Swapping side chains on a nanobody against an acyl carrier protein

A leucine near the C-terminus of the target, an acyl carrier protein from Nocardiaceae, offered a bulky hydrophobic side chain on a helix that also displayed polar groups. The binder was a nanobody of 121 residues. All structures and binding outcomes described here came from a model, and none was measured.

Target sequence: MATQFTLEDLRRILREGSGDSAGLDGDFAEIEFETLGYESLALLETTSRIKREFGVTLDDDAVVAATTPQQLVDLVNTALLADAQAP

Starting nanobody: EVQLVESGGGLVQPGGSLRLSCAASGRINSNFIYGWFRQAPGKGRELVASISARTGVTYYPDSVEGRFTISRDNAKRMVYLQMNSLRAEDTAVYYCAAYDLDYDSEDNLYWGQGTQVTVSS

Residues are numbered sequentially along each chain, with no antibody numbering scheme. At the start, the nanobody's CDR1 and CDR2 lay against the target helix running from Q70 to A82. Framework residues covered the target's L81 and the tail beyond it, and CDR3 reached its Q4. Each design was made from, and compared with, the best one so far, called the working design.

Design 1. D100T+L101F changed neighbors in CDR3. D100 had only grazed the target's Q4, while L101 had rested on the target's Q4 and N77 and hydrogen bonded to Q4 through its backbone. The predicted effect on binding was unfavorable, and the pair was dropped. F101 kept the packing without the hydrogen bond, T100 made no lasting contact, and the binder's Y99 left Q4. The binder's E65 also came near the like-charged D59 of the target. A looser hold on Q4 may explain the loss, though neither swap could be blamed alone.

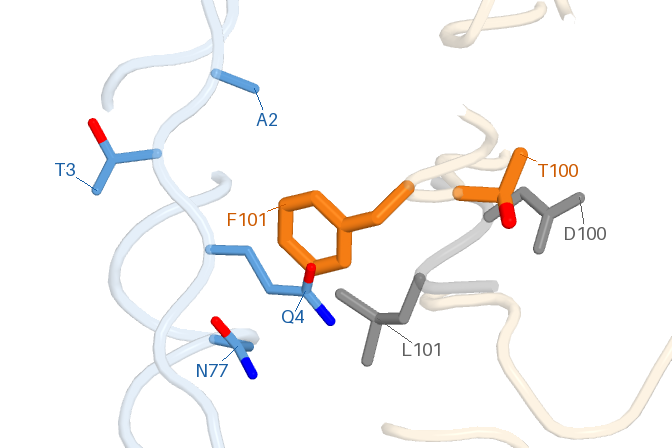
D100T+L101F near target T3, Q4 and N77, with old side chains gray, new ones orange and target residues blue. The close-ups each come from a single predicted structure, whose polar contacts are dashed; the text counts only contacts that most of the models share.

Design 2. I51V+V57T altered CDR2, where I51 had brushed the target's T78 and V57 had packed against its Q71 and L75. The target was predicted to be engaged about as well as by the working design, which was kept. V51 had no steady contact, and the more polar T57 only skimmed Q71. The pose shifted: binder S50 lost its hydrogen bond to T78, while binder I33, F37 and T55 gained packing on target D74, Q85 and Q70, respectively. Gains and losses apparently balanced.

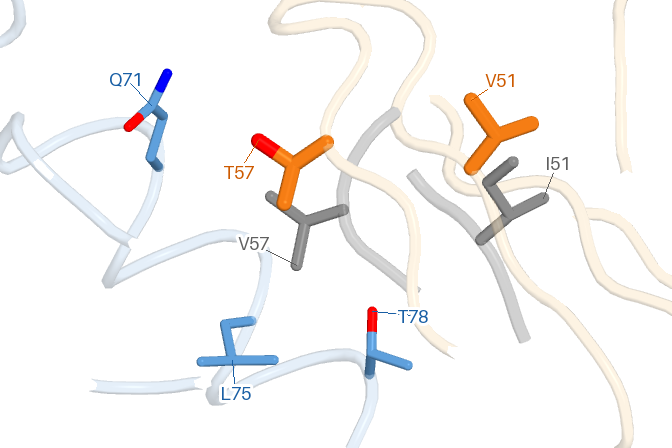
I51V+V57T with target Q71, L75 and T78.

Design 3. L101R put a long, charged side chain in place of the CDR3 leucine that lay on the target's Q4 and N77. The variant was predicted to perform far worse than the working design and was discarded. The model could not place it on the target with confidence, so no new contacts could be read. Arginine was plausibly too long, or too costly to strip of water, for a spot where leucine had fitted.

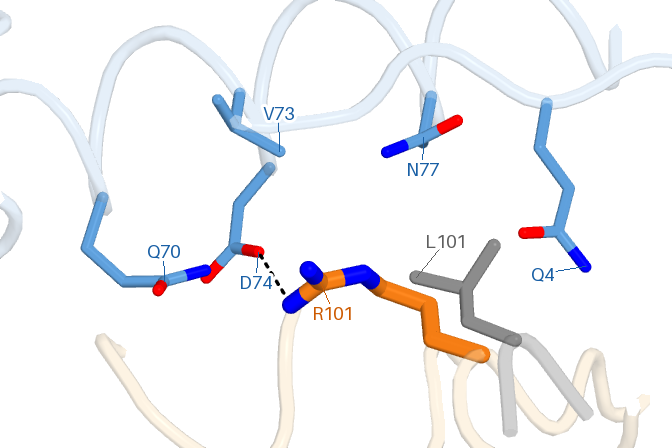
L101R with target Q4, D74 and N77.

Design 4. S52A removed the hydroxyl from a CDR2 serine that had touched and hydrogen bonded to the target's D74. The modeled complex seemed more tightly bound, and this became the working design. A52 still packed on D74, without the bond. A hydrogen bond at an interface must repay the cost of taking both partners out of water, and this one perhaps had not, particularly with the binder's T55 also bonding to D74.

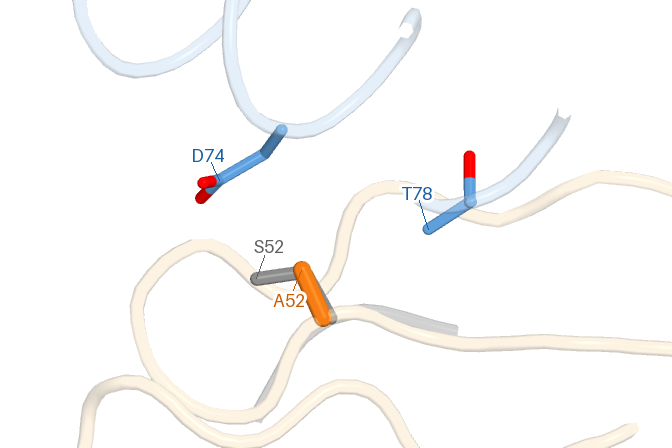
S52A beside target D74 and T78.

Design 5. S30N+R54S combined a swap at CDR1's S30, which had no steady target contact, with one at CDR2's R54, which had leaned on the target's Q70. When the pair was modeled, the complex was greatly destabilized, so it was not kept. N30 also stayed clear of the target, and S54 hydrogen bonded to the target's D74. Binder I33 and Y99 picked up some packing, but binder S50 let go of target T78, and binder L47 of target L81. Those losses in the middle of the site were a likely cause, though it was unclear which swap produced them.

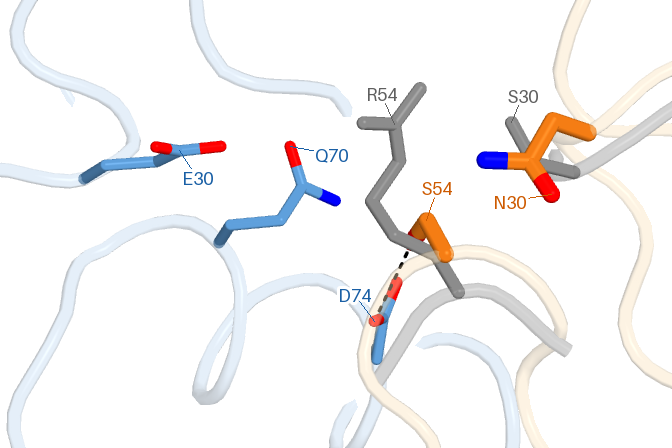
S30N+R54S with target E30, Q70 and D74.

Design 6. Y59V shortened a CDR2 tyrosine that had covered the target's T78 and A79. The complex was predicted to form far less readily, and the tyrosine stayed. V59 reached T78 but not A79. Again binder S50 lost its packing and hydrogen bond at T78, and binder L47 came off target L81. The broad ring had probably helped to seat these neighbors on the helix, which a short, branched side chain could not do.

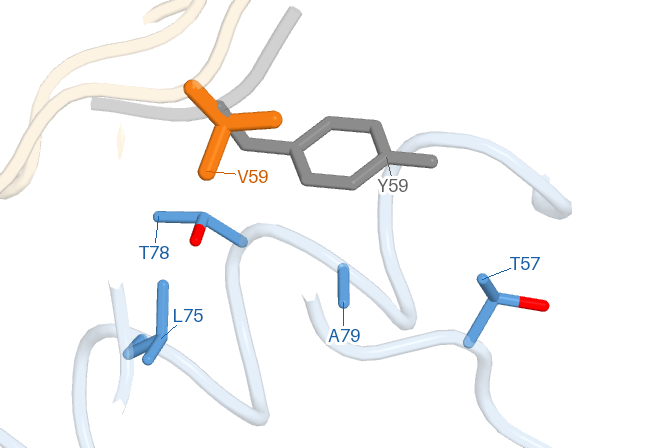
Y59V with target L75, T78 and A79.

Design 7. Y34W enlarged a CDR1 aromatic residue that had made only glancing contact with the target's L81. Its predicted effect on binding was neutral, and the working design stood. W34 touched L81 just as lightly, so the extra ring area presumably found no target surface to cover.

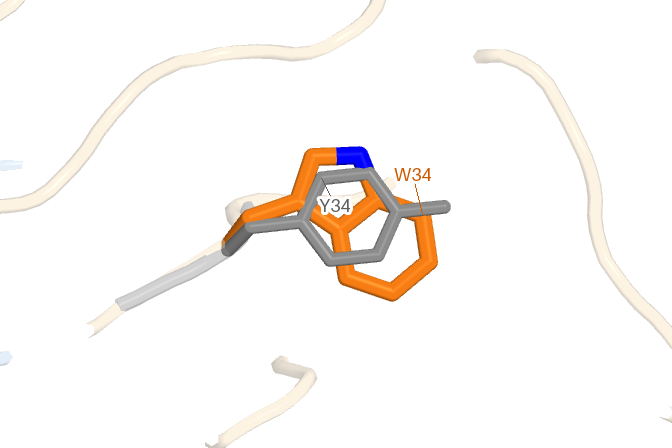
Y34W, with no target residue close enough to be drawn.

Design 8. I33W+S50D changed CDR1's I33, which had packed on the target's N77 and T78, and CDR2's S50, which had packed on T78 and hydrogen bonded to its backbone. With both in place, predicted engagement of the target was far worse than for the working design, and the pair was rejected. No reliable pose emerged. Tryptophan may have crowded the helix, and aspartate would have brought a charge to a close contact while removing a hydrogen bond donor. Either could have been enough.

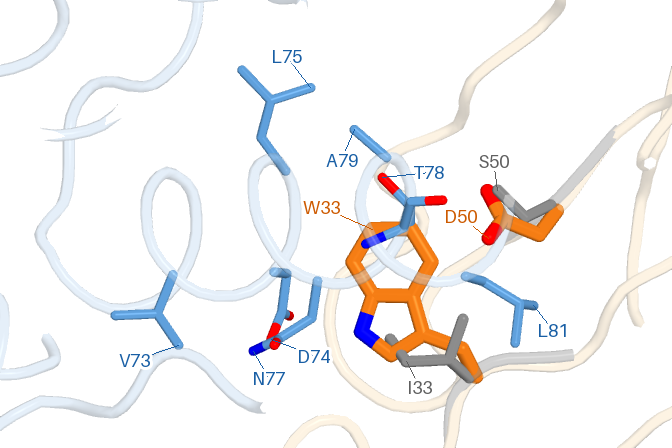
I33W+S50D laid onto the earlier design's pose, with target N77, T78 and L81.

Design 9. I33V+D102S trimmed the same isoleucine against target N77 and T78 and replaced a CDR3 aspartate that had no steady target contact. The variant was predicted to perform better than the working design and took its place. V33 kept T78 but gave up N77, S102 made no lasting contact, and binder L109 settled on target A84. A smaller side chain may have sat more easily on the helix, or shedding a negative charge may have suited this acidic target. The two effects were not separated.

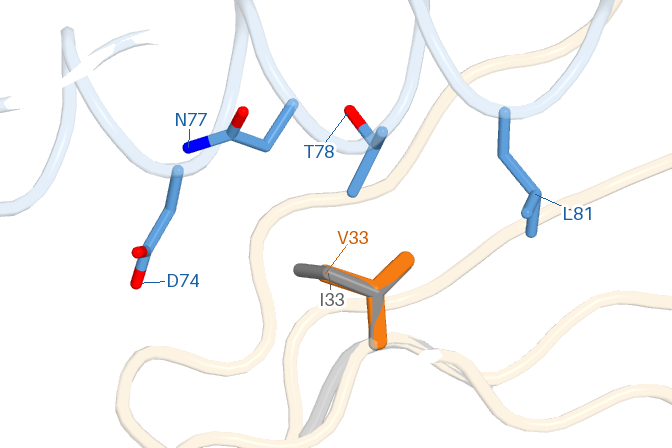
I33V with target N77, T78 and L81.

Design 10. V33H+R54I replaced the new valine on target T78 and the arginine on target Q70. The modeled complex seemed far more loosely bound, and neither swap was carried forward. Its pose was too uncertain to yield contacts. As in design 8, a ring at position 33 accompanied the loss of a dependable pose, suggesting limited room there, but in both cases a second swap could have been responsible.

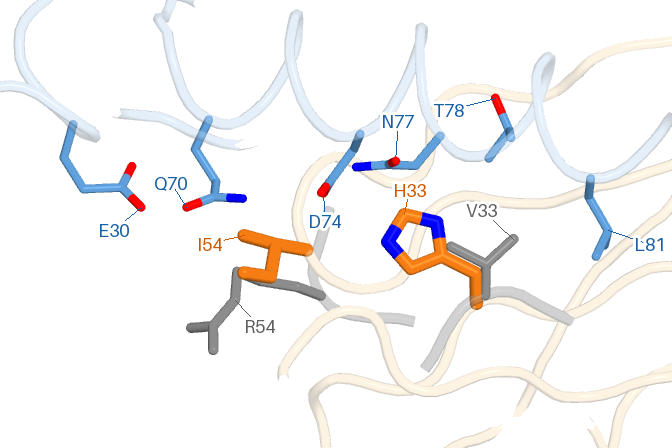
V33H+R54I laid onto the earlier design's pose, with target Q70, D74 and T78.

Design 11. Y99R exchanged a CDR3 tyrosine that had packed against the target's Q4 and L81. When it was modeled, the complex was stabilized, and this became the working design. R99 kept the packing on L81 and hydrogen bonded to the backbone of the target's T3. Arginine seemed to suit this spot because its hydrocarbon stem could lie on the leucine while its polar tip reached the N-terminal segment. Design 3 had placed the same residue just two positions away with the opposite result, so positive charge alone was an unlikely explanation.

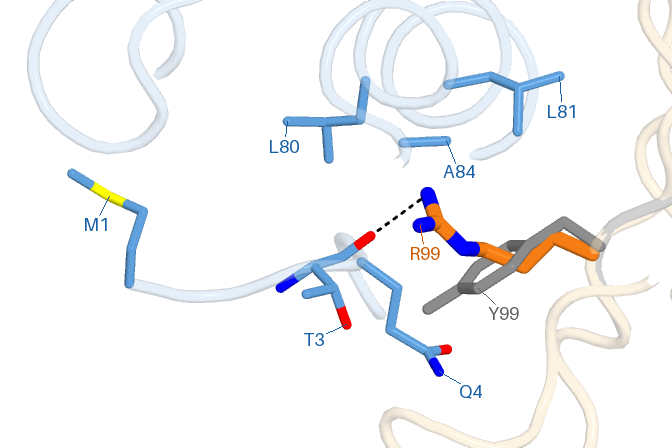
Y99R with target T3, Q4 and L81.

Design 12. S50G+L101F removed the serine side chain that had held target T78 and enlarged the leucine lying on target Q4 and N77. The complex was predicted to form less readily, and the working design was retained. G50 hardly reached T78, and the hydrogen bond there was gone. F101 kept the packing and added a backbone hydrogen bond to Q4, and binder Y59 bonded to the backbone of target T57. However, binder R99 lost target T3 and L81, and binder V57 left target D74. The losses apparently outweighed the gains, but as in design 1, L101F was not tested alone.

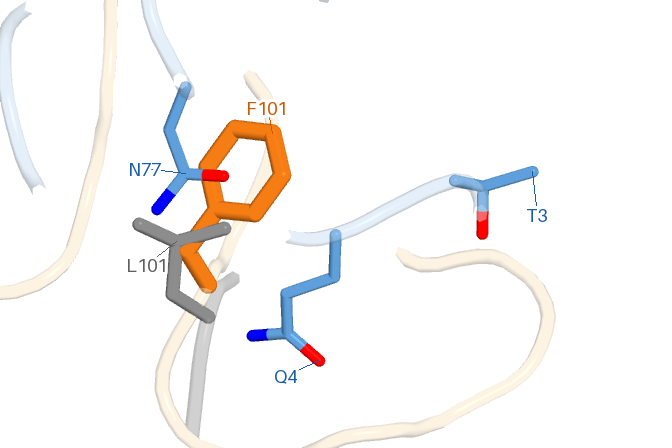
L101F with target T3, Q4 and N77.

Design 13. D104L made a hydrophobic residue of a CDR3 aspartate that had just brushed the target's Q4. The predicted effect on binding was neutral, so the swap was not adopted. L104 did pack on Q4, but covering a polar side chain at the edge of the site probably offered little reward.

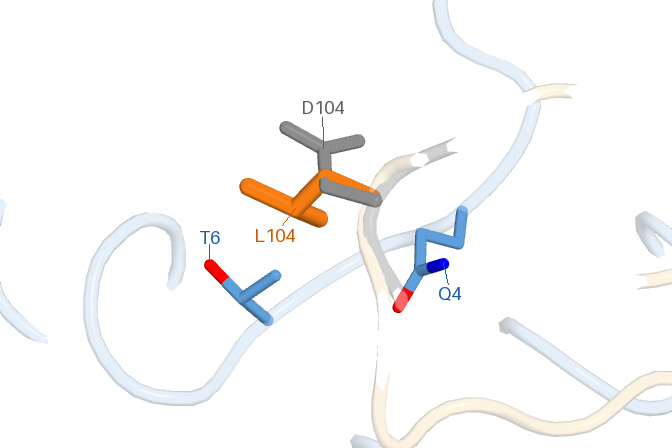
D104L with target Q4 and T6.

Design 14. R54S, now on its own, shortened the arginine that rested on target Q70. The target was expected to be engaged about as well as by the working design, which stayed unchanged. S54 traded the Q70 contact for a hydrogen bond to target D74, apparently an even exchange. This suggested that the large loss in design 5 involved S30N or the combination, although the working design had changed in between.

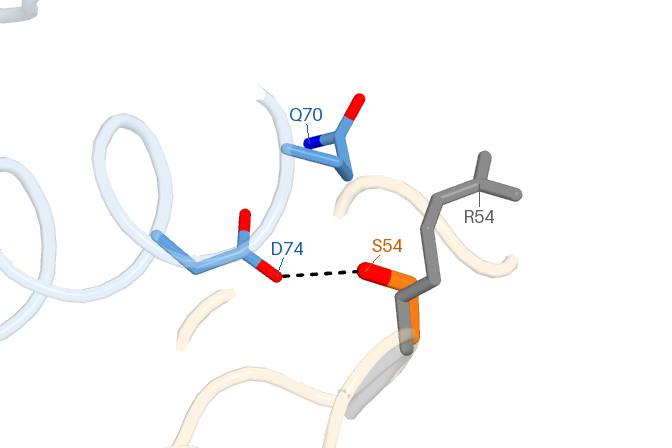
R54S with target Q70 and D74.

Design 15. Y103Q+L109T altered CDR3, where Y103 had hydrogen bonded through its backbone to target Q4 and L109 had packed on target A84. The variant was predicted to perform on par with the working design and was set aside. Q103 kept the bond, which needed no particular side chain, while T109 only grazed A84. Binder W111 gained packing on A84 and binder R99 bonded to the backbone of target L80, but binder D62 approached the like-charged target D59. These changes may have canceled out.

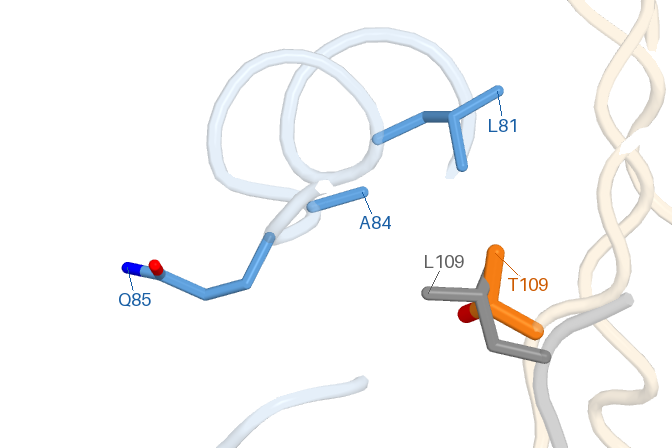
L109T with target L81, A84 and Q85.

Design 16. D104T put a small, uncharged residue in place of the aspartate that skimmed target Q4. The modeled complex seemed just as tightly bound, and the aspartate was kept. T104 lightly touched the target's T3 and Q4. Together with design 13, this suggested a peripheral position where charge and hydrophobicity mattered little.

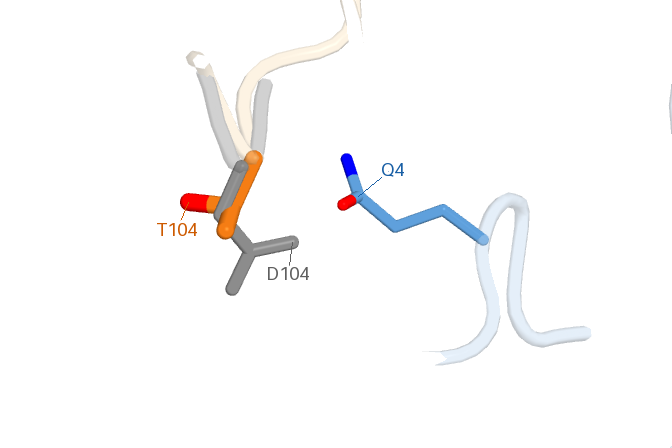
D104T beside target Q4.

The best design overall was design 11, carrying I33V+S52A+Y99R+D102S. It was predicted to bind far better than the starting nanobody, and its interface was modeled with confidence.

Final nanobody: EVQLVESGGGLVQPGGSLRLSCAASGRINSNFVYGWFRQAPGKGRELVASIAARTGVTYYPDSVEGRFTISRDNAKRMVYLQMNSLRAEDTAVYYCAARDLSYDSEDNLYWGQGTQVTVSS

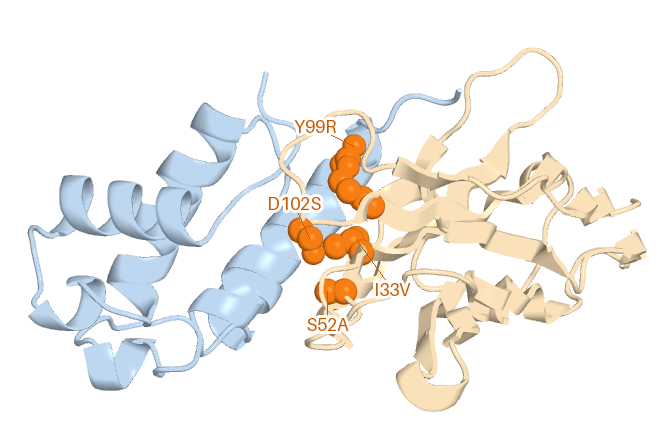
The whole final complex, with the target pale blue, the binder pale orange and side chains that differ from the start as orange spheres.

For this target, the predictions favored a close fit along the helix from D74 to A82, centered on T78 and L81. Around the target's T78, they favored a small aliphatic residue at binder position 33, a serine at 50 to bond to the backbone, and a large ring at 59. Against the target's D74, alanine at 52 was preferred to serine. The target's L81 and tail were covered by framework residues F37, R45, L47 and W111, which were never varied. Toward the target's N-terminus, the predictions favored arginine at 99, spanning L81 and T3, and leucine at 101, against Q4 and N77. Binder positions 34, 103, 104 and 109 tolerated the swaps tried, and 54 accepted serine in the final background. The clearest things to avoid were arginine at 101 and shrinking Y59 to valine. Rings at 33, aspartate or glycine at 50 and phenylalanine at 101 were also disfavored, though only ever as parts of pairs.